Client: The target is an AAA family ATPase from Actinomycetes.

Target sequence: MRLSRIVVKNFRNLVNIDVPLTRHTVIVGENRSGKSNLLHAMRLVLDNTISGDQRRLRPEDFWEGLATADADPTSSGESIEVSLEVTDFEDEASVVATLGDALVTGKPLTARLTYRWEPDPLVDEDVVYRARLYGGADDQ

Starting binder: MNKKLKQKDNENVDVDMFPFGDQKILFVSFDGSDDDSIGVSDFDDDDDDIIIFSVKFKNGDIYIFTYRKLGPDEVELTREKAQ

Backbone model:
Amino acid sequence: MRLSRIVVKNFRNLVNIDVPLTRHTVIVGENRSGKSNLLHAMRLVLDNTISGDQRRLRPEDFWEGLATADADPTSSGESIEVSLEVTDFEDEASVVATLGDALVTGKPLTARLTYRWEPDPLVDEDVVYRARLYGGADDQ
Amino acid sequence: MNKKLKQKDNENVDVDMFPFGDQKILFVSFDGSDDDSIGVSDFDDDDDDIIIFSVKFKNGDIYIFTYRKLGPDEVELTREKAQ
Repeated sequence: MRLSRIVVKNFRNLVNIDVPLTRHTVIVGENRSGKSNLLHAMRLVLDNTISGDQRRLRPEDFWEGLATADADPTSSGESIEVSLEVTDFEDEASVVATLGDALVTGKPLTARLTYRWEPDPLVDEDVVYRARLYGGADDQ
Repeated sequence: MNKKLKQKDNENVDVDMFPFGDQKILFVSFDGSDDDSIGVSDFDDDDDDIIIFSVKFKNGDIYIFTYRKLGPDEVELTREKAQ
């Protein structure tokens, strides 16, 4: 198996990142905090040792360009998104079994795992955020 | 390998390796640019001690990077502008 795509939206200094990967890949970033943020974003999706509380984000985790005059980006209702795509696992039966519910395409066989920090639809009044981790194409 | 790198030129550079199964993803960052550019390149995993890769930035510039493992906690990354 391999990572084939990294997507990050609105996370710290990562505004709109969409990076296709091949096999062994070098990613060269703008500065040291950009690298640390990208690694952290990948851990939000891939690290199953992180508790649900550690997946909760804060207002300062949003891209600064979303902040209003009161420095609260959550009033905009925008979300943070991290998506990772995985491919080249057709011959790995255990991976096929694990990622079977996360498939987004069959040629090549590709799964997508997505983390979202988003407005909670069950809270009607002010914007309250929730962490979601899901597989597949549907953002619901 | 989240360690400070010994630099050969004026740039402050940071390198991390993220393994995913047999795949290796090398993250490289350097200070001194206002650019939010991201470059992507492939590399061959035949020689762990030396990795050479090129990056094309949005402004059209192409740089050749050489990563060298000098010791257990020490790496060297150099950057040269290609013609």

Consultant: All structures here are computer models, and the effects on binding are predicted from them, not measured.

Client: What happens in the first step, with F43Y and F53M in the binder?

Consultant: The pair is predicted to weaken binding. Originally, loop residue F43 lies against target H24, T25 and V26, and strand residue F53 also meets V26. The altered binder cannot be placed reliably, so its contacts offer no explanation.

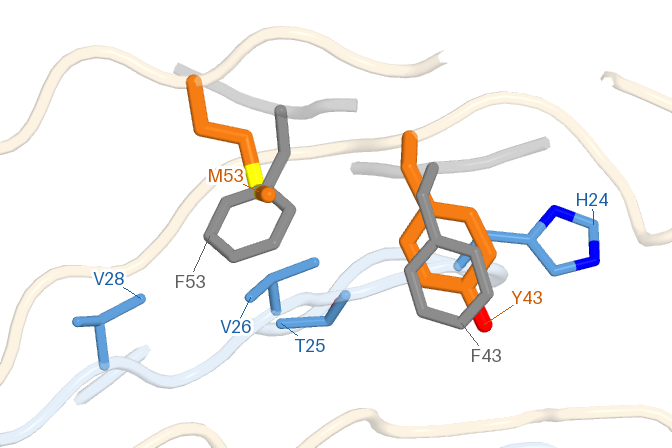
F43Y and F53M, with old side chains in gray, new ones in orange, and target H24, T25, V26 and V28 in blue. Each close-up shows one of several predicted models, with close polar atoms joined by dashes; a bond that most other predictions lack is treated as absent in the text.

Client: What about S37Q?

Consultant: Predicted binding is essentially unchanged. Serine and glutamine in this loop both only graze target V28, G29 and E30, so probably little is at stake. The starting design remains the baseline.

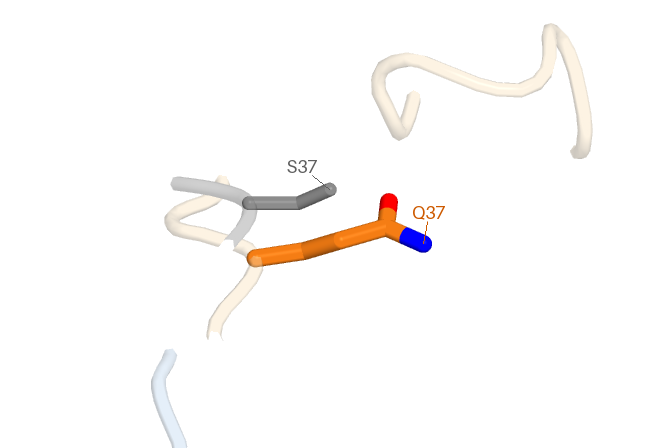
S37Q, with no target residue close enough to draw.

Client: And G39V with F43Y?

Consultant: Together they are predicted to strengthen binding, and both enter the baseline. Strand position 39 keeps its backbone hydrogen bond to target V28, while Y43 keeps the contacts with target H24, T25 and V26. Valine suits strands better than glycine and may steady the pairing, but neither change can be credited separately.

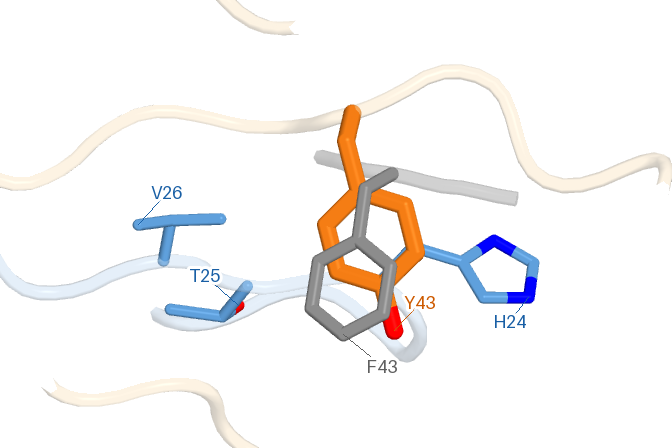
F43Y beside target H24, T25 and V26.

Client: How do D14W and S41N fare?

Consultant: They are predicted to weaken binding. Tryptophan gives up D14's salt bridge to target K35 and finds no stable partner, while N41 loses the backbone hydrogen bond to target V26. Either strand's loss could matter.

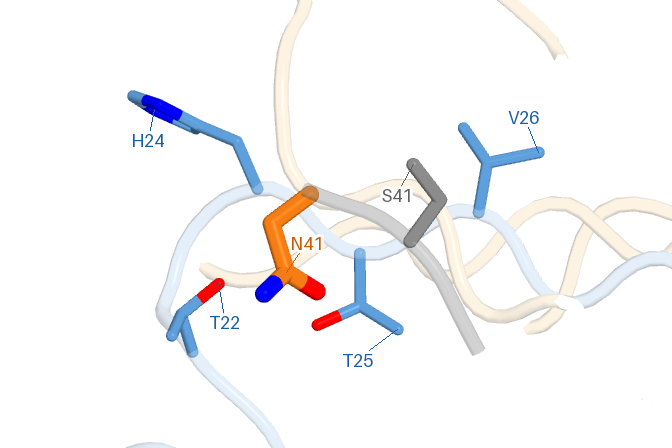
S41N near target T22, H24, T25 and V26.

Client: What does I38L do?

Consultant: It leaves predicted binding about level and is not kept. Isoleucine on this strand touches target G34, and leucine also reaches target I27 and L38. Losses elsewhere, including binder Y43 against target V26, may offset that gain.

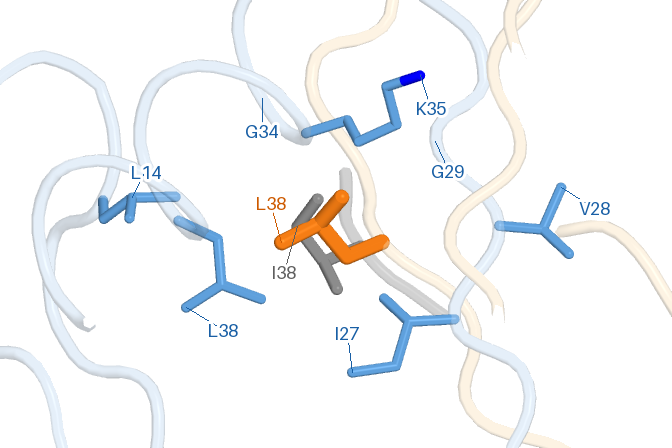
I38L among target I27, G34 and L38.

Client: Next, E11D and S29V?

Consultant: Binding is predicted to weaken. Loop residue E11 has a backbone hydrogen bond to target R32 that D11 lacks. On the strand, V29 retains serine's contacts with target R32 and K35 and adds N31, but a nonpolar group may suit those polar neighbors poorly.

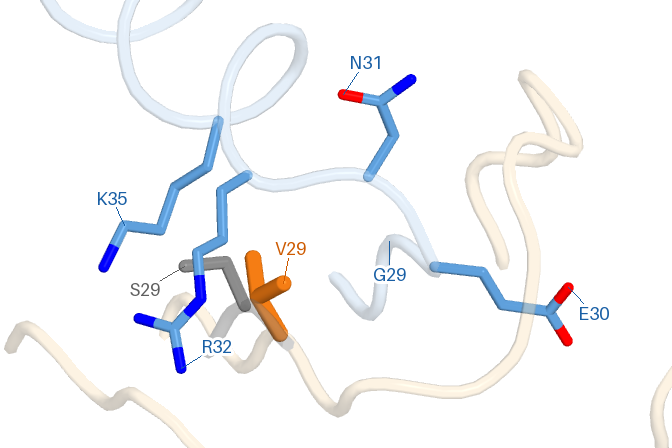
S29V beside target N31, R32 and K35.

Client: What comes of L26E with F30W?

Consultant: This step is predicted to weaken binding sharply. In the baseline, L26 and F30 share a strand and cover target V26 and V28 respectively. Putting a charge against one valine or crowding the other could be costly, but no dependable bound structure emerges to support either idea.

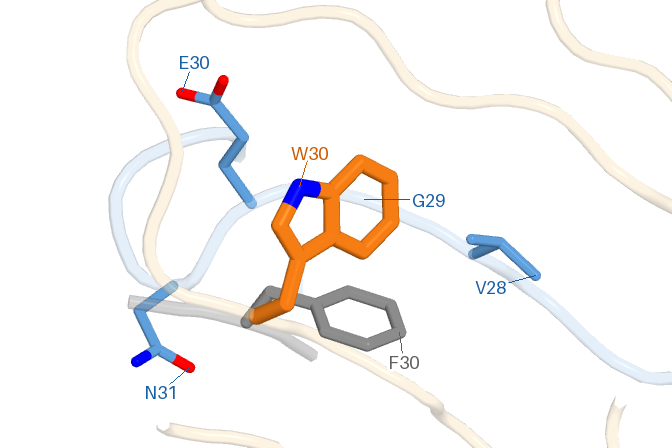
F30W near target V28, G29, E30 and N31.

Client: And D42H with V55I?

Consultant: These strand changes are predicted to weaken binding greatly. Histidine rests against target T25, abandoning D42's hydrogen bond to target T22, while I55 still meets target V28. The lost bond is a plausible cause, though the extra bulk at 55 could also hurt.

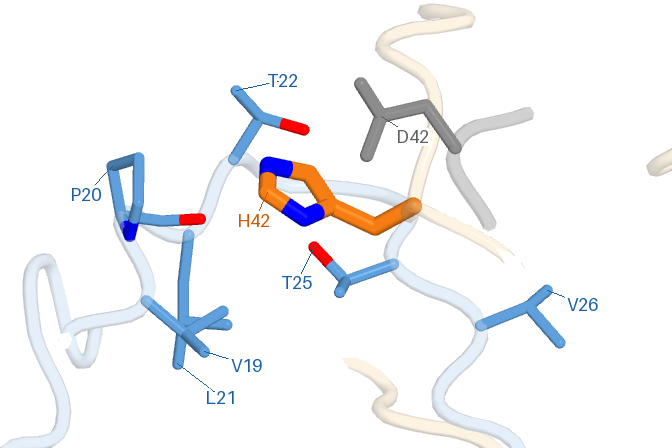
D42H near target T22 and T25, with the old binder overlaid on the new pose.

Client: What about F53L alone?

Consultant: It is predicted to weaken binding substantially. Leucine still touches target V26, but may not fill the space as the aromatic ring does. Binder loop contacts with target N31 and R32 also disappear.

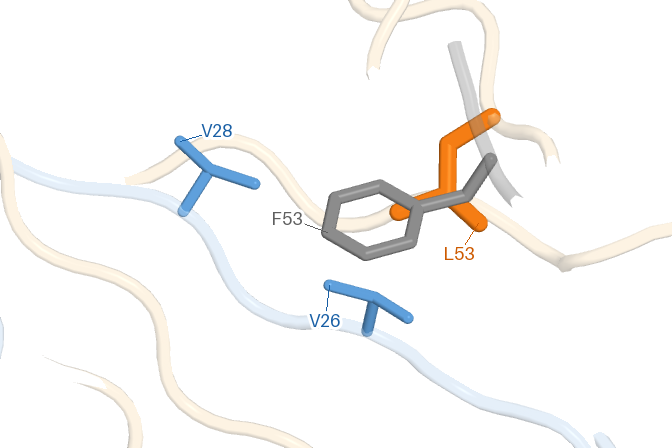
F53L beside target V26 and V28.

Client: Suppose V28I accompanies I38L?

Consultant: Predicted binding hardly moves, so the baseline stands. Binder I28 preserves the strand's backbone bonds to target I27 and G29 and adds contact with target V26, while the leucine again reaches target I27 and L38. Binder V55, however, loses touch with target V28, so the packing may simply be redistributed.

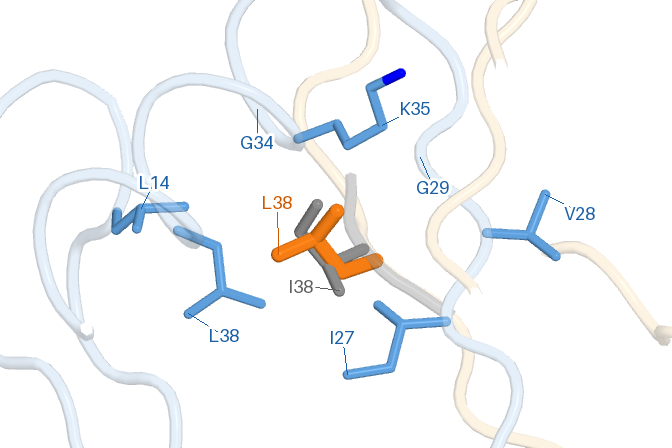
I38L with target I27, G34 and L38.

Client: How about D16V and F30A?

Consultant: The combination is predicted to weaken binding. Valine at strand position 16 touches target K35 but cannot replace aspartate's salt bridge to it. Alanine loses F30's packing against target V28. New salt bridges elsewhere apparently do not compensate.

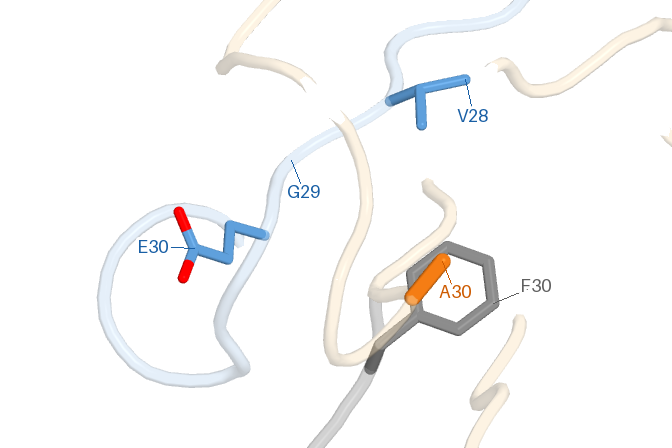
F30A near target V28, G29 and E30.

Client: What is the effect of S41G?

Consultant: Glycine here is predicted to weaken binding. The backbone bond to target V26 survives, so the local contacts do not explain it. A more flexible strand is one possibility, and binder S33 and D36 do lose their hydrogen bonds to target N31.

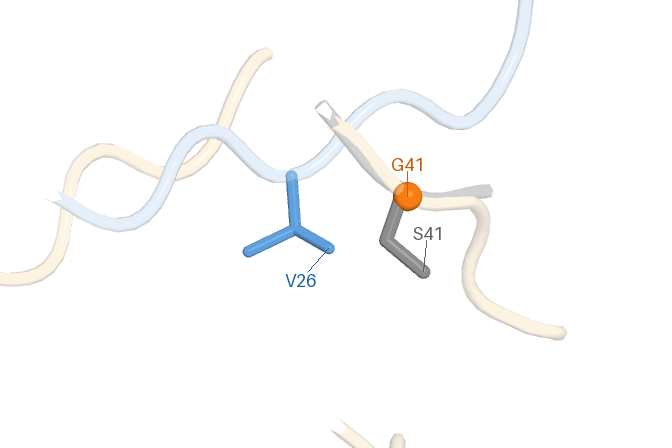
S41G beside target V26.

Client: And L26F with Y43V?

Consultant: This pair is predicted to strengthen binding and is carried forward. F26 keeps the backbone bonds to target T25 and I27, and its ring may cover target V26 more fully than leucine. V43 retains tyrosine's contacts with target H24, T25 and V26. This step alone cannot separate the two changes.

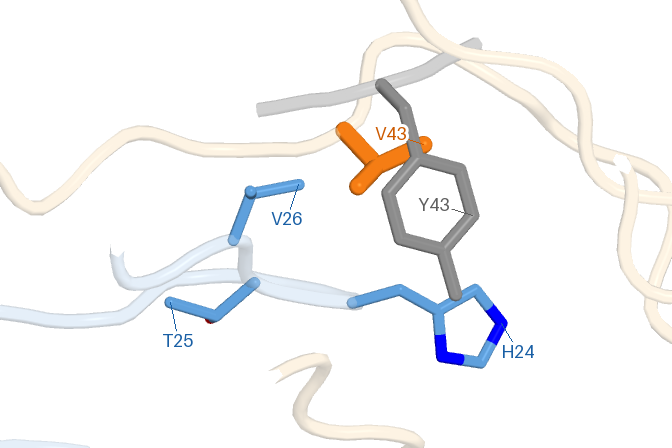
Y43V against target H24, T25 and V26.

Client: What if V43Y then restores the tyrosine?

Consultant: That is predicted to strengthen binding further, giving a new baseline. Both residues touch target H24, T25 and V26, but the ring probably offers a broader surface. Only L26F now distinguishes this design from the baseline of two steps ago, so it earns credit too.

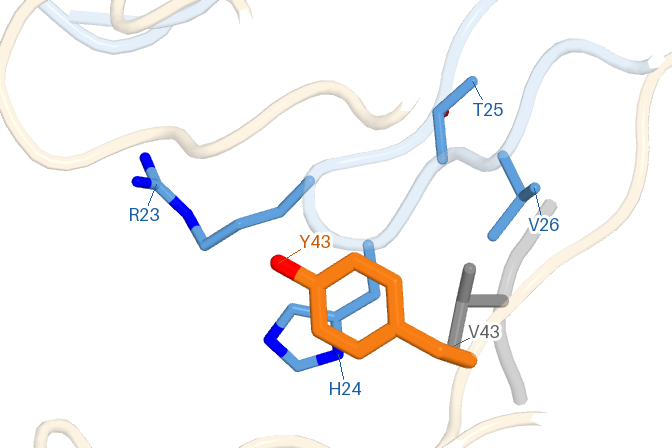
V43Y near target R23, H24, T25 and V26.

Client: How do F27L and D35N turn out?

Consultant: They are predicted to weaken binding severely. Strand residue F27 nestles among target I27, K35, L38, L39 and M42, and the smaller leucine no longer reaches I27 or M42. In the loop, N35 loses D35's hydrogen bonds to target N31. Both losses may contribute.

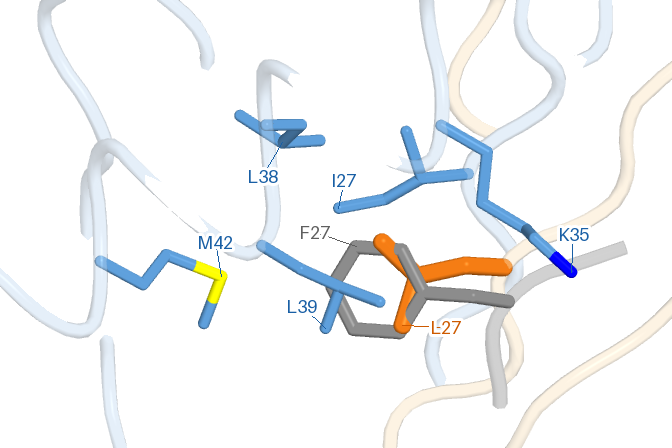
F27L among target I27, K35, L38, L39 and M42.

Client: And F53M by itself?

Consultant: Methionine is predicted to weaken binding considerably. Like leucine, it maintains contact with target V26 while contacts elsewhere slip, including binder D31 against target R32. This suggests that the ring's shape matters beyond being hydrophobic.

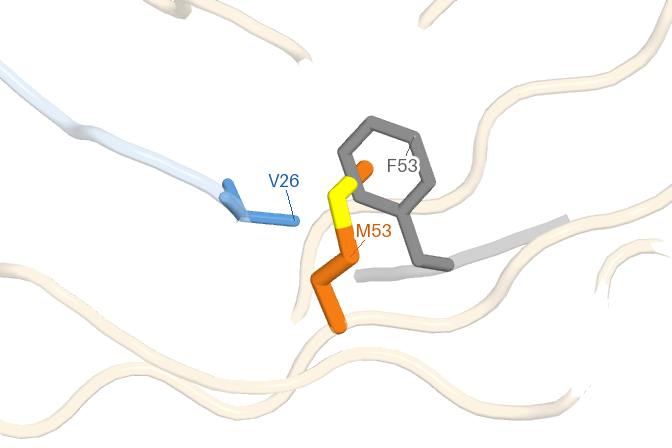
F53M beside target V26.

Client: What about F30L with F53A?

Consultant: Binding is predicted to weaken markedly. In the baseline, F30 lies against target E30 and F53 against target V26. The variant has no trustworthy placement. Its result fits the earlier sensitivity at 53, although F30L may share responsibility.

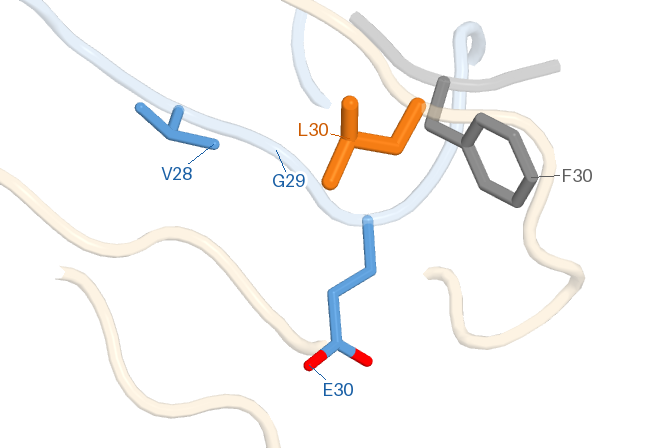
F30L near target V28, G29 and E30.

Client: What does I38L do on the present baseline?

Consultant: It makes no appreciable difference to predicted binding and is dropped. Both isomers touch only target G34 here, suggesting that either shape fits.

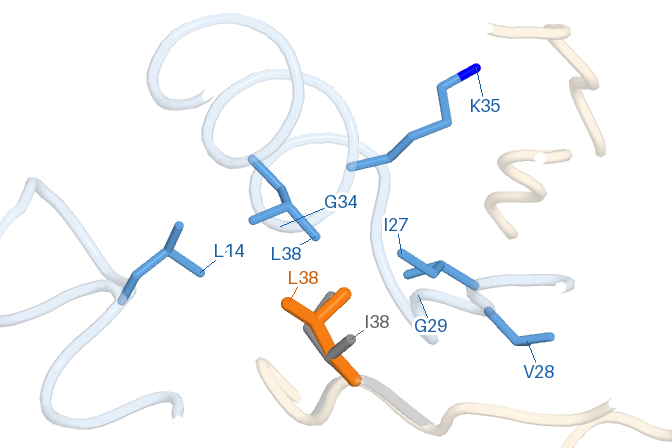
I38L near target I27, G34 and K35.

Client: And F57V?

Consultant: This change is predicted to weaken binding by a wide margin. F57 extends from its strand to target V28 and E30, whereas valine makes no lasting contact with the target, probably because it is too short.

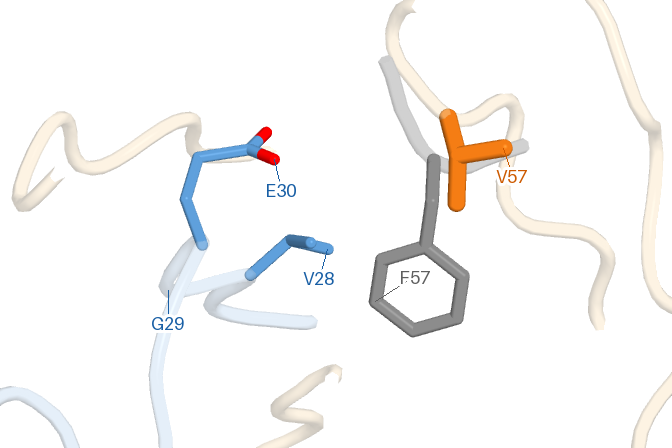
F57V near target V28, G29 and E30.

Client: Which design is best overall?

Consultant: The one carrying L26F, G39V and F43Y, which is predicted to bind much more strongly than the start.

Final binder: MNKKLKQKDNENVDVDMFPFGDQKIFFVSFDGSDDDSIVVSDYDDDDDDIIIFSVKFKNGDIYIFTYRKLGPDEVELTREKAQ

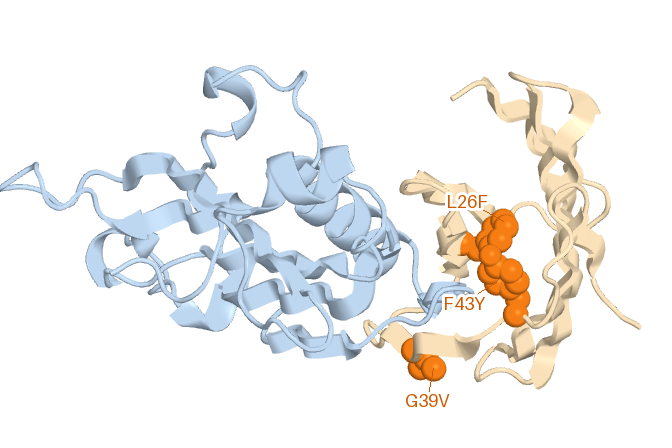
The final complex, with the target pale blue, the binder pale orange, and the side chains from L26F, G39V and F43Y as orange spheres.

Client: So what does this target want from a binder?

Consultant: The predictions favor backbone pairing along target H24 to G29, supplied by binder F26, V28, F30, V39, S41 and Y43. Around target V26 and V28 they favor aromatic side chains on the binder: phenylalanine over leucine at 26, tyrosine over valine at 43, and phenylalanine at 53 and 57. Binder F27 fills a largely hydrophobic patch by target I27 and M42, and F18 and F20 extend that packing, though those two go untested.

Among polar contacts, the models favor keeping acidic D14 and D16 by target K35, D42 bonded to target T22, and the D35 loop against target N31. That evidence, like the case for F27, F30 and V39, comes from paired changes and is less certain.

Binder position 37 tolerates glutamine, and 38 tolerates leucine, without predicted gain. The predictions argue against shrinking the aromatic residues, placing glycine at 41 or removing the acidic contacts, even when the replacement still touches the target.